The target is muconolactone delta-isomerase from Actinomycetes.

Target sequence: MRMVMTMQMETEAANRAIADGSLATVMDSMMERVNPEAVYYTTRDGMRTAYVFFELNEPAQMMDVAEPLFVGLKAKIDFAPAMTPDDVRQGMSRLSKR

Starting nanobody, numbered sequentially rather than by an antibody scheme: QVQLVETGGGLVQAGGSLRLSCAASGNLDNLLARGWYRQAPGKQRELVAAIYVNGLTLYADSVQGRFTISRDNAKNAVYLQMNSLTPEDTAVYFCNAKFIIPGIPFGLPRYWGQGTQVTVSS

The two are predicted to dock like this:
């Protein structure tokens, strides 16, 4: 199932993690575990934010992705399913068969 | 800037072992991680193992328990011990090195070796 993960960090926590290299380590290791289809960096709520789009094969993989971010970066994490235009069309087709 | 040289590839029978070595030369300041990747014919390059400067290691699920990454900081070398090899492990194996740019947390530079062939016969 395609997912979007939103990751945010408090400004001072992010500043420290950049300066000591832990942000680079935790992010690179997460990227290698997840092999996401896309990653976007922006700001939201005044905080550095990453949107990570990836394939979730089972619910337990959420812990594999999130726990290093929680522990290593004290990150705020949200997960949601993500749909392409084709997924939306497929969903609408199923509704029209009812 | 950084040169990586793989050695230790070759032909081995199934169930056998190989040890790959990757020597690094040049400027290794701000090293983040060293790793091994492989590419079989018709497949995408995939991670095999990585070791970070803080000691964190990662392994692909398909090699967990059979392969071990290690390093010798004095020689600027990393090793991949490959045990219980199967024909599915046949690929070109590449080492890499990833670096931090101070103050820049993303888009980090990486360098690749030329690759070494590993062939596992049944």
């Amino acid at each position: 199932m395609r997912m979007v993960m939103t990751m945010q960090m408090e400004t001072e926590a992010a500043n420290r993690a950049i300066a000591d290299g832990s942000l680079a380590t935790v992010m690179d290791s997460m990227m290698e575990r997840v092999n996401p289809e896309a990653v976007y960096y922006t700001t939201r709520d005044g905080m550095r934010t990453a949107y990570v789009f990836f394939e979730l094969n089972e619910p337990a993989q959420m812990m594999d992705v999130a726990e290093p971010l929680f522990v290593g970066l004290k990150a705020k994490i949200d997960f949601a399913p993500a749909m392409t235009p084709d997924d939306v069309r497929q969903g609408m087709s199923r509704l029209s068969k009812r | 800037q950084v040169q990586l040289v793989e050695t230790g590839g070759g032909l081995v029978q199934a169930g056998g072992s190989l040890r790959l070595s990757c020597a690094a030369s040049g400027n290794l300041d701000n090293l983040l991680a060293r790793g091994w990747y492989r590419q079989a014919p018709g497949k995408q390059r995939e991670l095999v193992a990585a070791i970070y400067v803080n000691g964190l290691t990662l392994y692909a699920d398909s090699v967990q328990g059979r392969f071990t990454i290690s390093r010798d900081n004095a020689k600027n070398a990393v090793y991949l011990q490959m045990n219980s090899l199967t024909p599915e492990d046949t690929a070109v194996y590449f080492c890499n090195a990833k670096f931090i740019i101070p103050g820049i947390p993303f888009g980090l530079p990486r360098y690749w070796g030329q690759g070494t062939q590993v062939t596992v016969s049944s």

All structures here are computed rather than measured, and each change in binding reflects how a prediction rates that variant's interface.

## Trial 1: CDR1 and CDR3

What happens when the starting nanobody receives L32R and R110Y?

Result: Predicted affinity falls sharply, and the variant cannot be placed reliably on the target. Binder L32 normally rests against the target's helical A24, T25 and D28, while binder R110 has no consistent partner. A long, charged arginine may fit poorly in the leucine's place, although the substitutions are not tested separately. The starting design remains the running best.

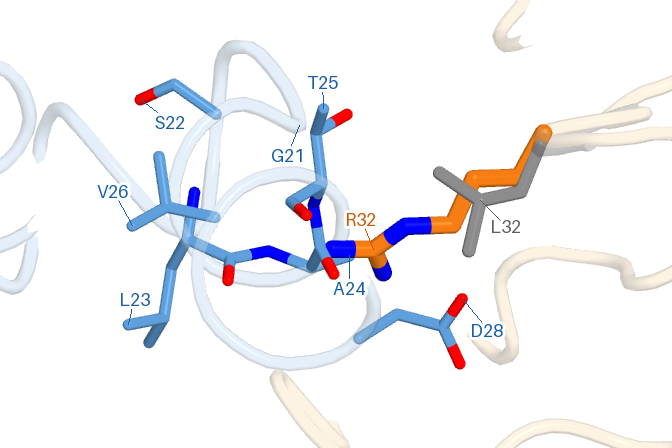
L32R overlaid on the earlier pose near target A24, T25 and D28, with the old side chain gray, the new one orange and target residues blue. Each close-up shows one of several predicted models, with close polar atoms joined by dashes; the discussion ignores those that don't recur across predictions.

## Trial 2: Basic residues in CDR3

How does the binder respond to F106K and R110H?

Result: The pair is expected to reduce affinity and is dropped. Binder F106 lies against target M27 and Y41, but lysine engages neither, probably because its charged tip is ill suited to that hydrophobic patch. Position 110 still lacks a partner. Binder L108 reaches target D28, while binder Y37 loses its packing against target E32.

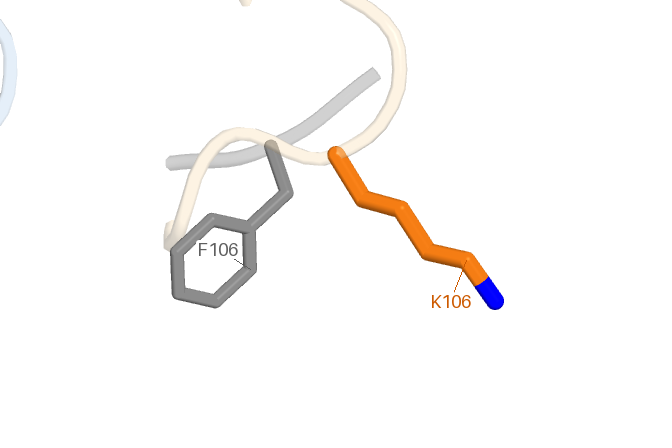
F106K, with the old binder overlaid on the new pose and no target residue near enough to draw.

## Trial 3: Leucines in CDR2

What do L56H and L58R do together?

Result: Predicted affinity drops steeply, with no dependable pose, so neither is kept. Binder L56 only grazes target T25 and S29, whereas L58 sits against target S29, E32 and R33. Both replacements are more polar, and an arginine at 58 could be repelled by the target's R33.

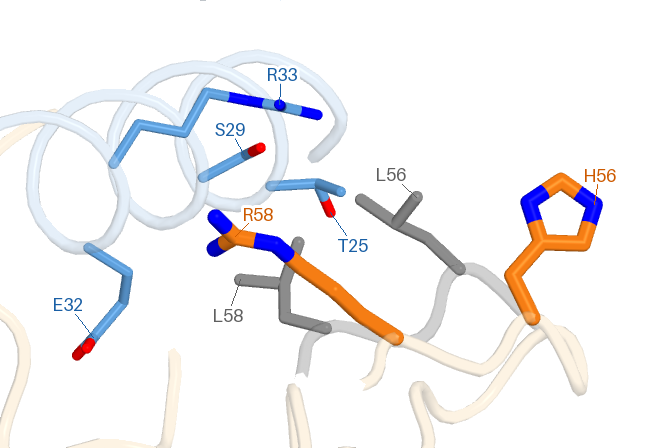
L58R and L56H with target T25, S29, E32 and R33.

## Trial 4: CDR2 and CDR3

What is the effect of L58V with F106M?

Result: Predicted affinity is essentially unchanged, and the running best stays. The smaller valine preserves the leucine's contacts with target S29, E32 and R33. Methionine holds on to target Y41 but not M27, and binder Y52 adds a hydrogen bond to the backbone of target D28. Keeping both positions hydrophobic may be why the pair is tolerated.

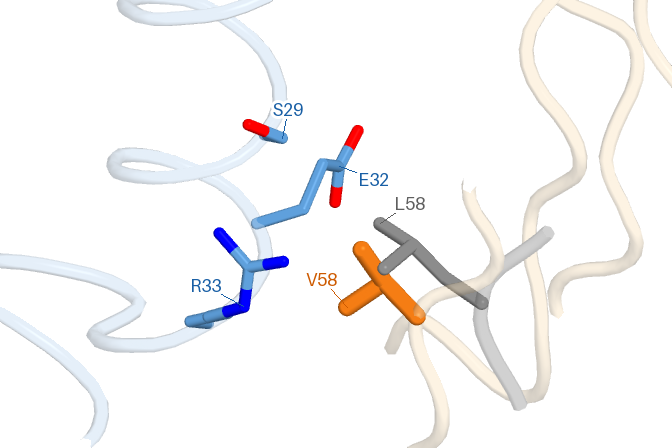
L58V with target S29, E32 and R33.

## Trial 5: The base of CDR3

What follows from K98A alone?

Result: A large fall in affinity is predicted, and the pose becomes uncertain. Binder K98 lies against target D28 and forms salt bridges with both D28 and E32, acidic residues one helical turn apart. Alanine has neither the reach nor the charge to do this, which suggests that the lysine anchors the interface. K98 stays.

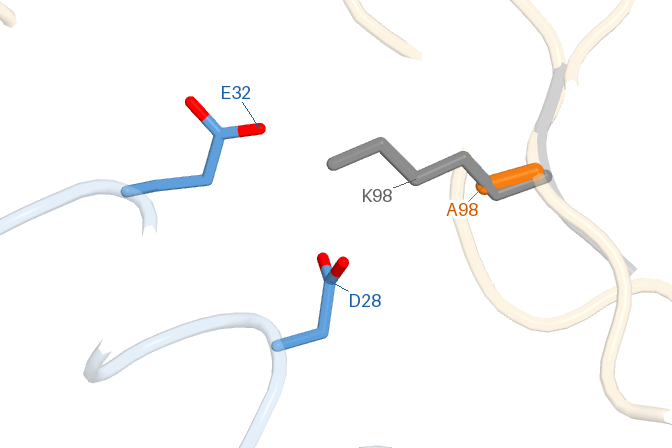
K98A overlaid on the earlier pose, with target D28 and E32.

## Trial 6: CDR2 and CDR3

How does the design fare with Y52F and G103Q?

Result: These substitutions are expected to reduce affinity greatly, leaving no trustworthy pose, and are discarded. Binder Y52 covers target T25, D28 and S29, hydrogen bonding to D28 and the backbone of S29. Phenylalanine lacks the hydroxyl for such bonds. Binder G103 only brushes target I18, but replacing a glycine can restrict a loop, so either change could be responsible.

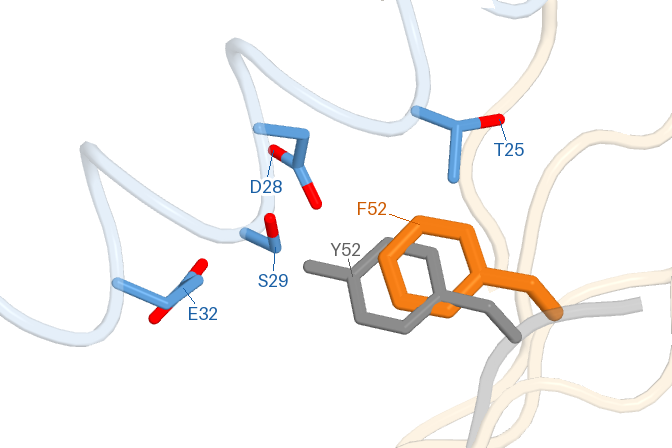
Y52F with target T25, D28, S29 and E32.

## Trial 7: Position 58

What does L58W do on its own?

Result: Predicted affinity falls, so the leucine is retained. Of the leucine's partners, target S29, E32 and R33, tryptophan keeps only R33. Packing also disappears between binder L32 and target A24, and between binder Y37 and target E32. The bulky ring seems to disturb how the binder sits along the helix.

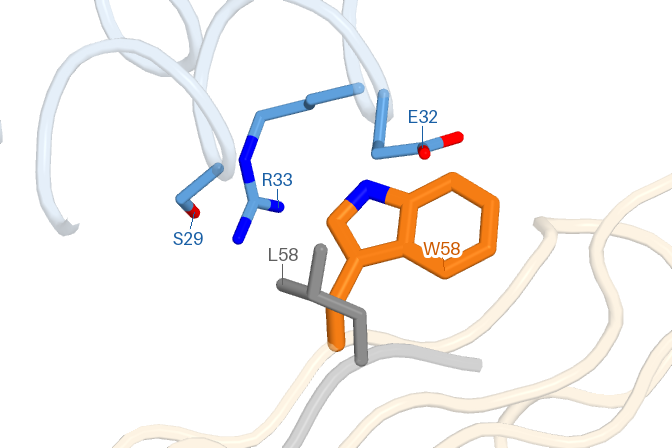
L58W with target S29, E32 and R33.

## Trial 8: CDR1 and CDR3

What comes of combining L32M and P105D?

Result: Affinity is expected to decline, and the pair is set aside. Methionine matches the leucine's contacts with target A24, T25 and D28. Binder P105 touches target I18 and L23, while aspartate keeps only L23, and binder I100 newly meets target G21. A charge beside these hydrophobic residues, or the loss of proline's rigidity, could account for the decline.

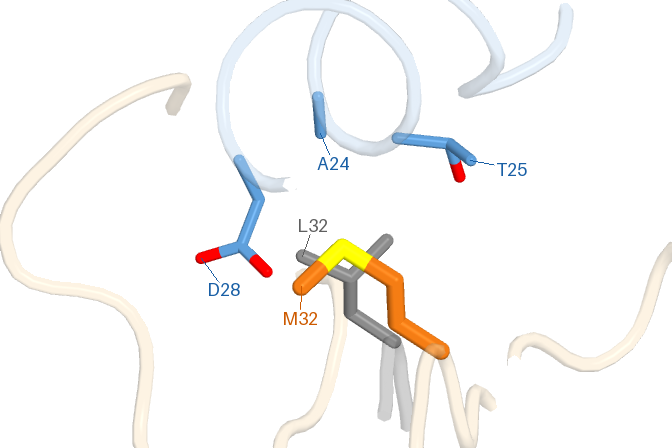
L32M with target A24, T25 and D28.

## Trial 9: CDR2 and CDR3

What changes with N54L and L108F?

Result: Predicted affinity rises, and this variant becomes the running best. Binder N54 only skims target T25, but leucine settles against target G21 and S22. Likewise, binder L108 hardly reaches target A24, while phenylalanine lies against both A24 and D28. Each turns a marginal contact into closer packing, so they may share the credit.

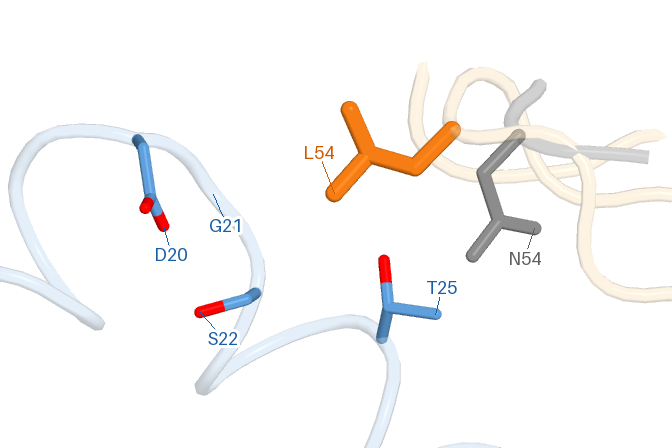
N54L with target D20, G21, S22 and T25.

## Trial 10: Position 106

With L54 and F108 in place, what does F106H do?

Result: Predicted affinity holds about level, and the substitution is not adopted. In the running best, binder F106 contacts just target Y41. Histidine touches target M31, V39 and Y41 and hydrogen bonds to Y41, which binder P105 now also reaches. The extra contacts bring no evident gain, perhaps because partly burying a polar ring has a cost.

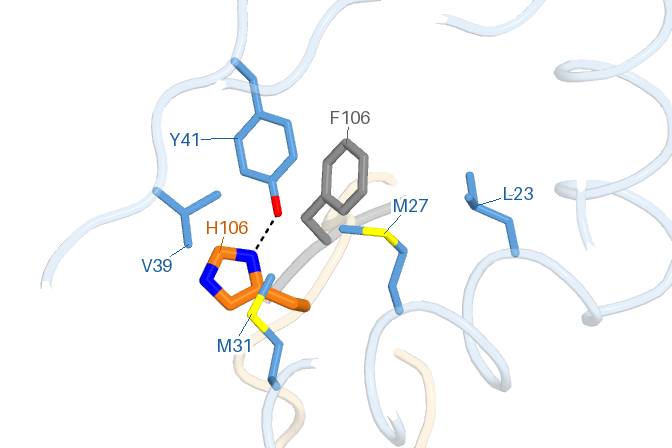
F106H with target L23, M27, M31, V39 and Y41.

## Trial 11: Position 54

How does L54Y affect the running best?

Result: It is expected to reduce affinity substantially, so L54 stays. Leucine lies against target G21 and S22. Tyrosine keeps G21, gives up S22 and hydrogen bonds to the backbone of target D20. The ring may be too large where the target's loop enters its helix, though the contacts alone hardly explain so great a loss.

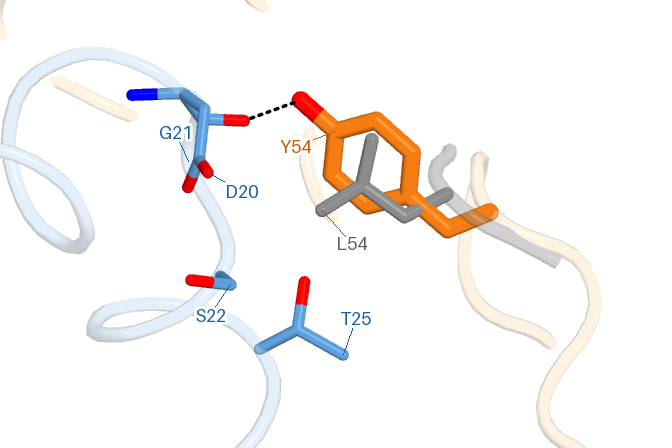
L54Y with target D20, G21, S22 and T25.

## Trial 12: CDR2 and CDR3

What happens with L58F and P105L?

Result: Predicted affinity goes down, and neither is carried forward. Binder L58 here contacts target S29 and E32, whereas phenylalanine meets only R33. Leucine at 105 preserves the proline's contact with target I18. Binder R110 gains a salt bridge to target E32, but binder Y37 no longer lies against that glutamate. The resemblance to L58W suggests that aromatic bulk fits poorly at 58.

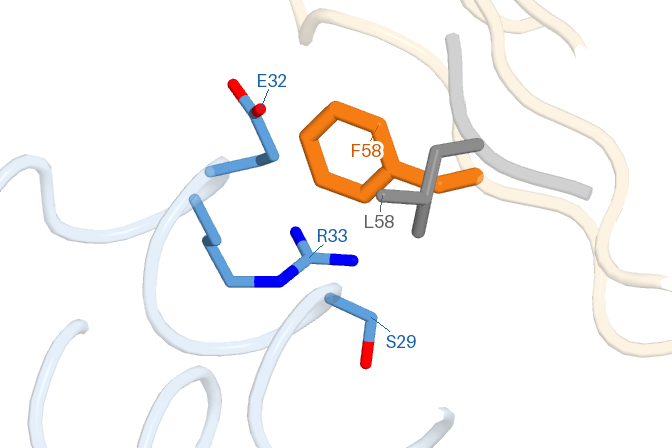
L58F with target S29, E32 and R33.

## Trial 13: CDR2 and the base of CDR3

What is the outcome of L54N paired with K98R?

Result: Predicted affinity falls a long way, and the running best stands. Restoring asparagine at 54 trades packing against target G21 and S22 for a faint touch on T25. Arginine at 98 keeps the salt bridge to target D28 but loses the one to E32. Binder R110 pairs with target E32 instead, and binder F106 reaches target L23, yet these apparently do not compensate. Either substitution may contribute to the fall.

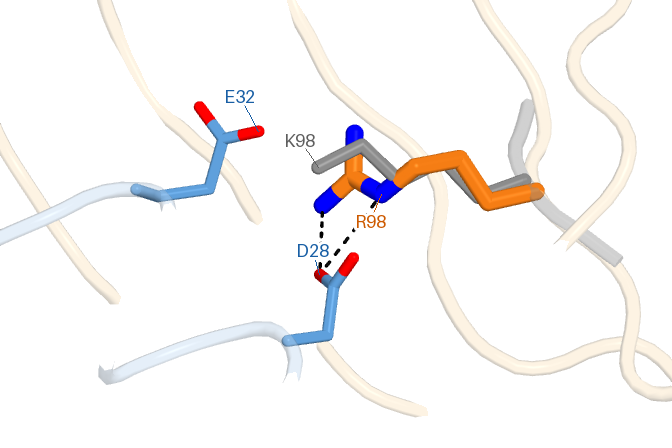
K98R with target D28 and E32.

## Trial 14: CDR2 and CDR3

Where do Y52R and R110T leave the design?

Result: A steep loss of affinity is predicted, with no reliable pose, and both are rejected. Binder R110 makes only glancing contact with target E32, so Y52 is the likelier cause. Arginine could in principle pair with target D28, but it probably cannot reproduce the tyrosine's combination of ring packing and well-placed hydrogen bonds.

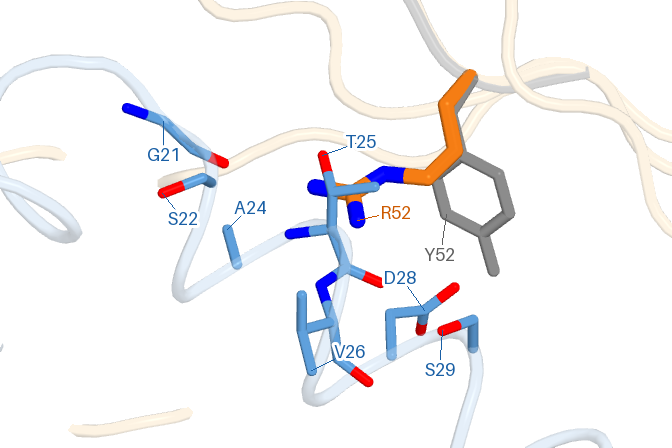
Y52R overlaid on the earlier pose, with target residues including T25, D28 and S29.

## Trial 15: Two sites in CDR3

What do F106Y and R110K bring?

Result: Together they are expected to enhance affinity, and both join the running best. Where phenylalanine contacts only target Y41, tyrosine spans target M9, M27 and Y41, reaching both helix and strands. Lysine at 110 has no lasting contact, giving up the arginine's light touch on target E32. The broader packing at 106 is a plausible explanation, although this trial does not isolate it.

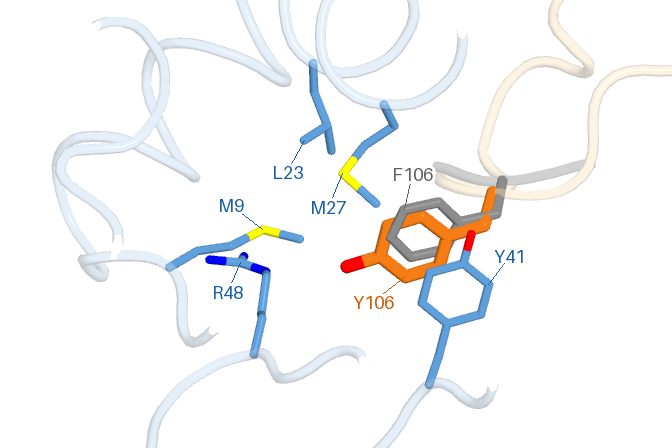
F106Y with target M9, L23, M27, Y41 and R48.

## Trial 16: Position 107

What does G107D do between binder Y106 and F108?

Result: Predicted affinity rises, and D107 is carried forward in the new running best. Neither glycine nor aspartate makes a stable contact with the target, so the contacts do not explain the gain. One possibility is that a less flexible backbone helps hold the neighboring aromatic rings in position.

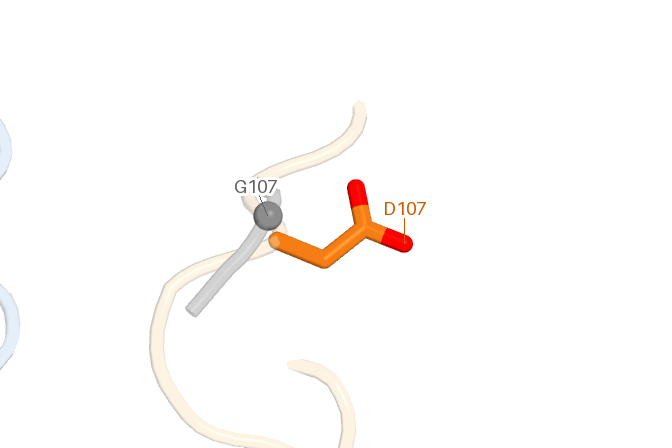
G107D, with no target residue near enough to draw.

## Trial 17: CDR2 and CDR3

How do L58I and Y106S compare with the running best?

Result: They are expected to reduce affinity and are not kept. Binder L58 now touches target S29 and R33, while isoleucine touches S29 and E32. Serine retains target Y41 but loses M9 and M27, and binder F108 also parts from target M27. Since valine at 58 was tolerated earlier, the small side chain at 106 seems the likelier cause.

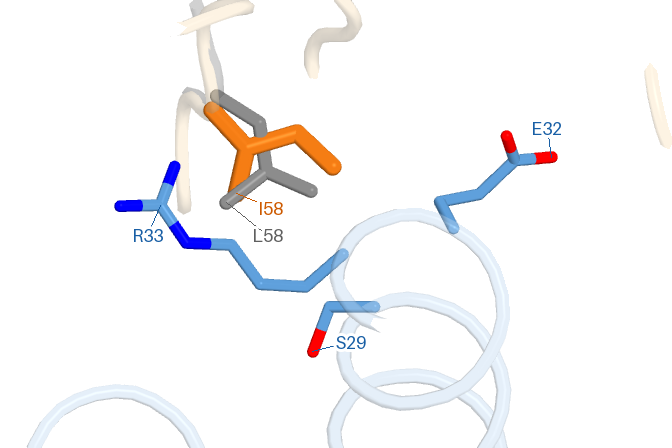
L58I with target S29, E32 and R33.

## Trial 18: Tyrosines in CDR2 and CDR3

What happens when Y52K accompanies Y106T?

Result: Predicted affinity plunges and the pose is no longer dependable, so both tyrosines stay. The pair removes the ring over target T25, D28 and S29, along with its hydrogen bonds, and the ring against target M9, M27 and Y41. Every variant that replaces binder Y52 has lost its reliable pose, though each carries a second substitution.

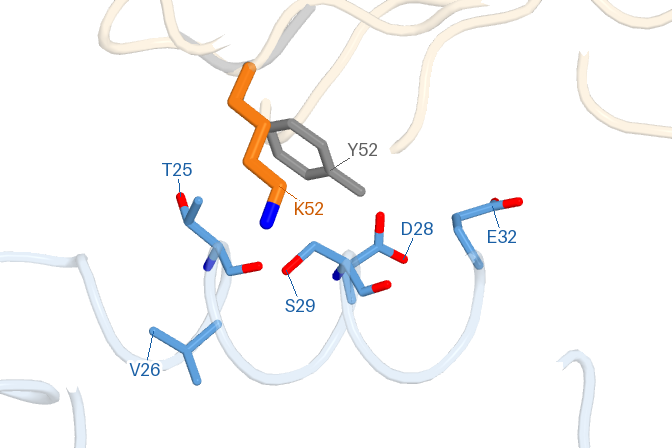
Y52K overlaid on the earlier pose, with target T25, V26, D28, S29 and E32.

## Trial 19: CDR1 and CDR3

What is the effect of L32F with Y106F?

Result: Predicted affinity falls, leaving the running best unchanged. F32 keeps the leucine's contacts with target A24, T25 and D28. F106 keeps target M9, M27 and Y41 and adds L23, while binder L47 meets target E32. However, binder F108 loses target M27 and D28. The larger residue at 32 may crowd it, or the missing hydroxyl at 106 may shift the loop.

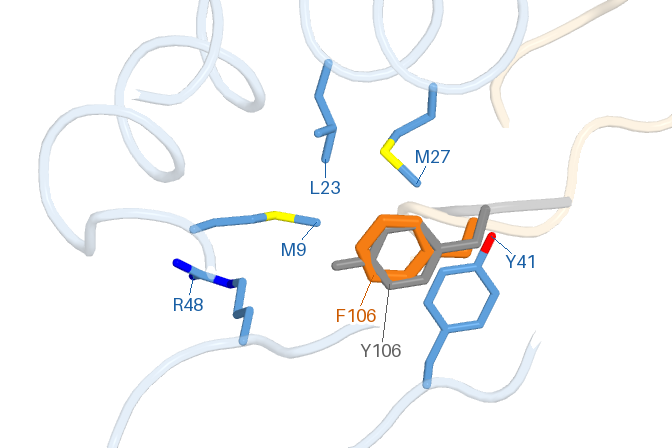
Y106F with target M9, L23, M27, Y41 and R48.

## The final design

The overall best comes from trial 16 and carries N54L, F106Y, G107D, L108F and R110K. Its predicted affinity is far higher than that of the starting nanobody, and its interface is modelled with confidence.

Final sequence: QVQLVETGGGLVQAGGSLRLSCAASGNLDNLLARGWYRQAPGKQRELVAAIYVLGLTLYADSVQGRFTISRDNAKNAVYLQMNSLTPEDTAVYFCNAKFIIPGIPYDFPKYWGQGTQVTVSS

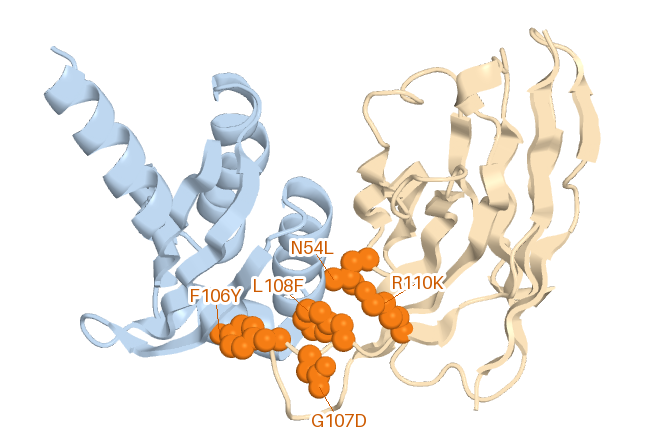
The final complex, with the target pale blue, the binder pale orange and side chains that differ from the start as orange spheres.

## What does this target want from a binder?

The predictions favor a binder that follows the target helix from S22 to R33 and satisfies its acidic D28 and E32. Binder K98 forms salt bridges with both, Y52 supplies a ring and hydrogen bonds at target D28 and S29, and framework Y37 hydrogen bonds to target E32.

Around this polar center, the favored side chains are aliphatic: binder L32 against target A24, T25 and D28, L54 at target S22, and L58 at target S29 and R33. Binder L56 and I100 add contacts with target T25 and A24, respectively. In CDR3, the predictions favor aromatics, with Y106 against target M9, M27 and Y41 and F108 against target A24, M27 and D28. Aspartate between them helps without a steady contact of its own.

The clearest things to avoid, each predicted from a single substitution, are alanine at binder position 98, tyrosine at 54 and tryptophan at 58. Paired substitutions also argue against replacing binder Y52, putting arginine at 32, 58 or 98, and using lysine or a small polar residue at 106.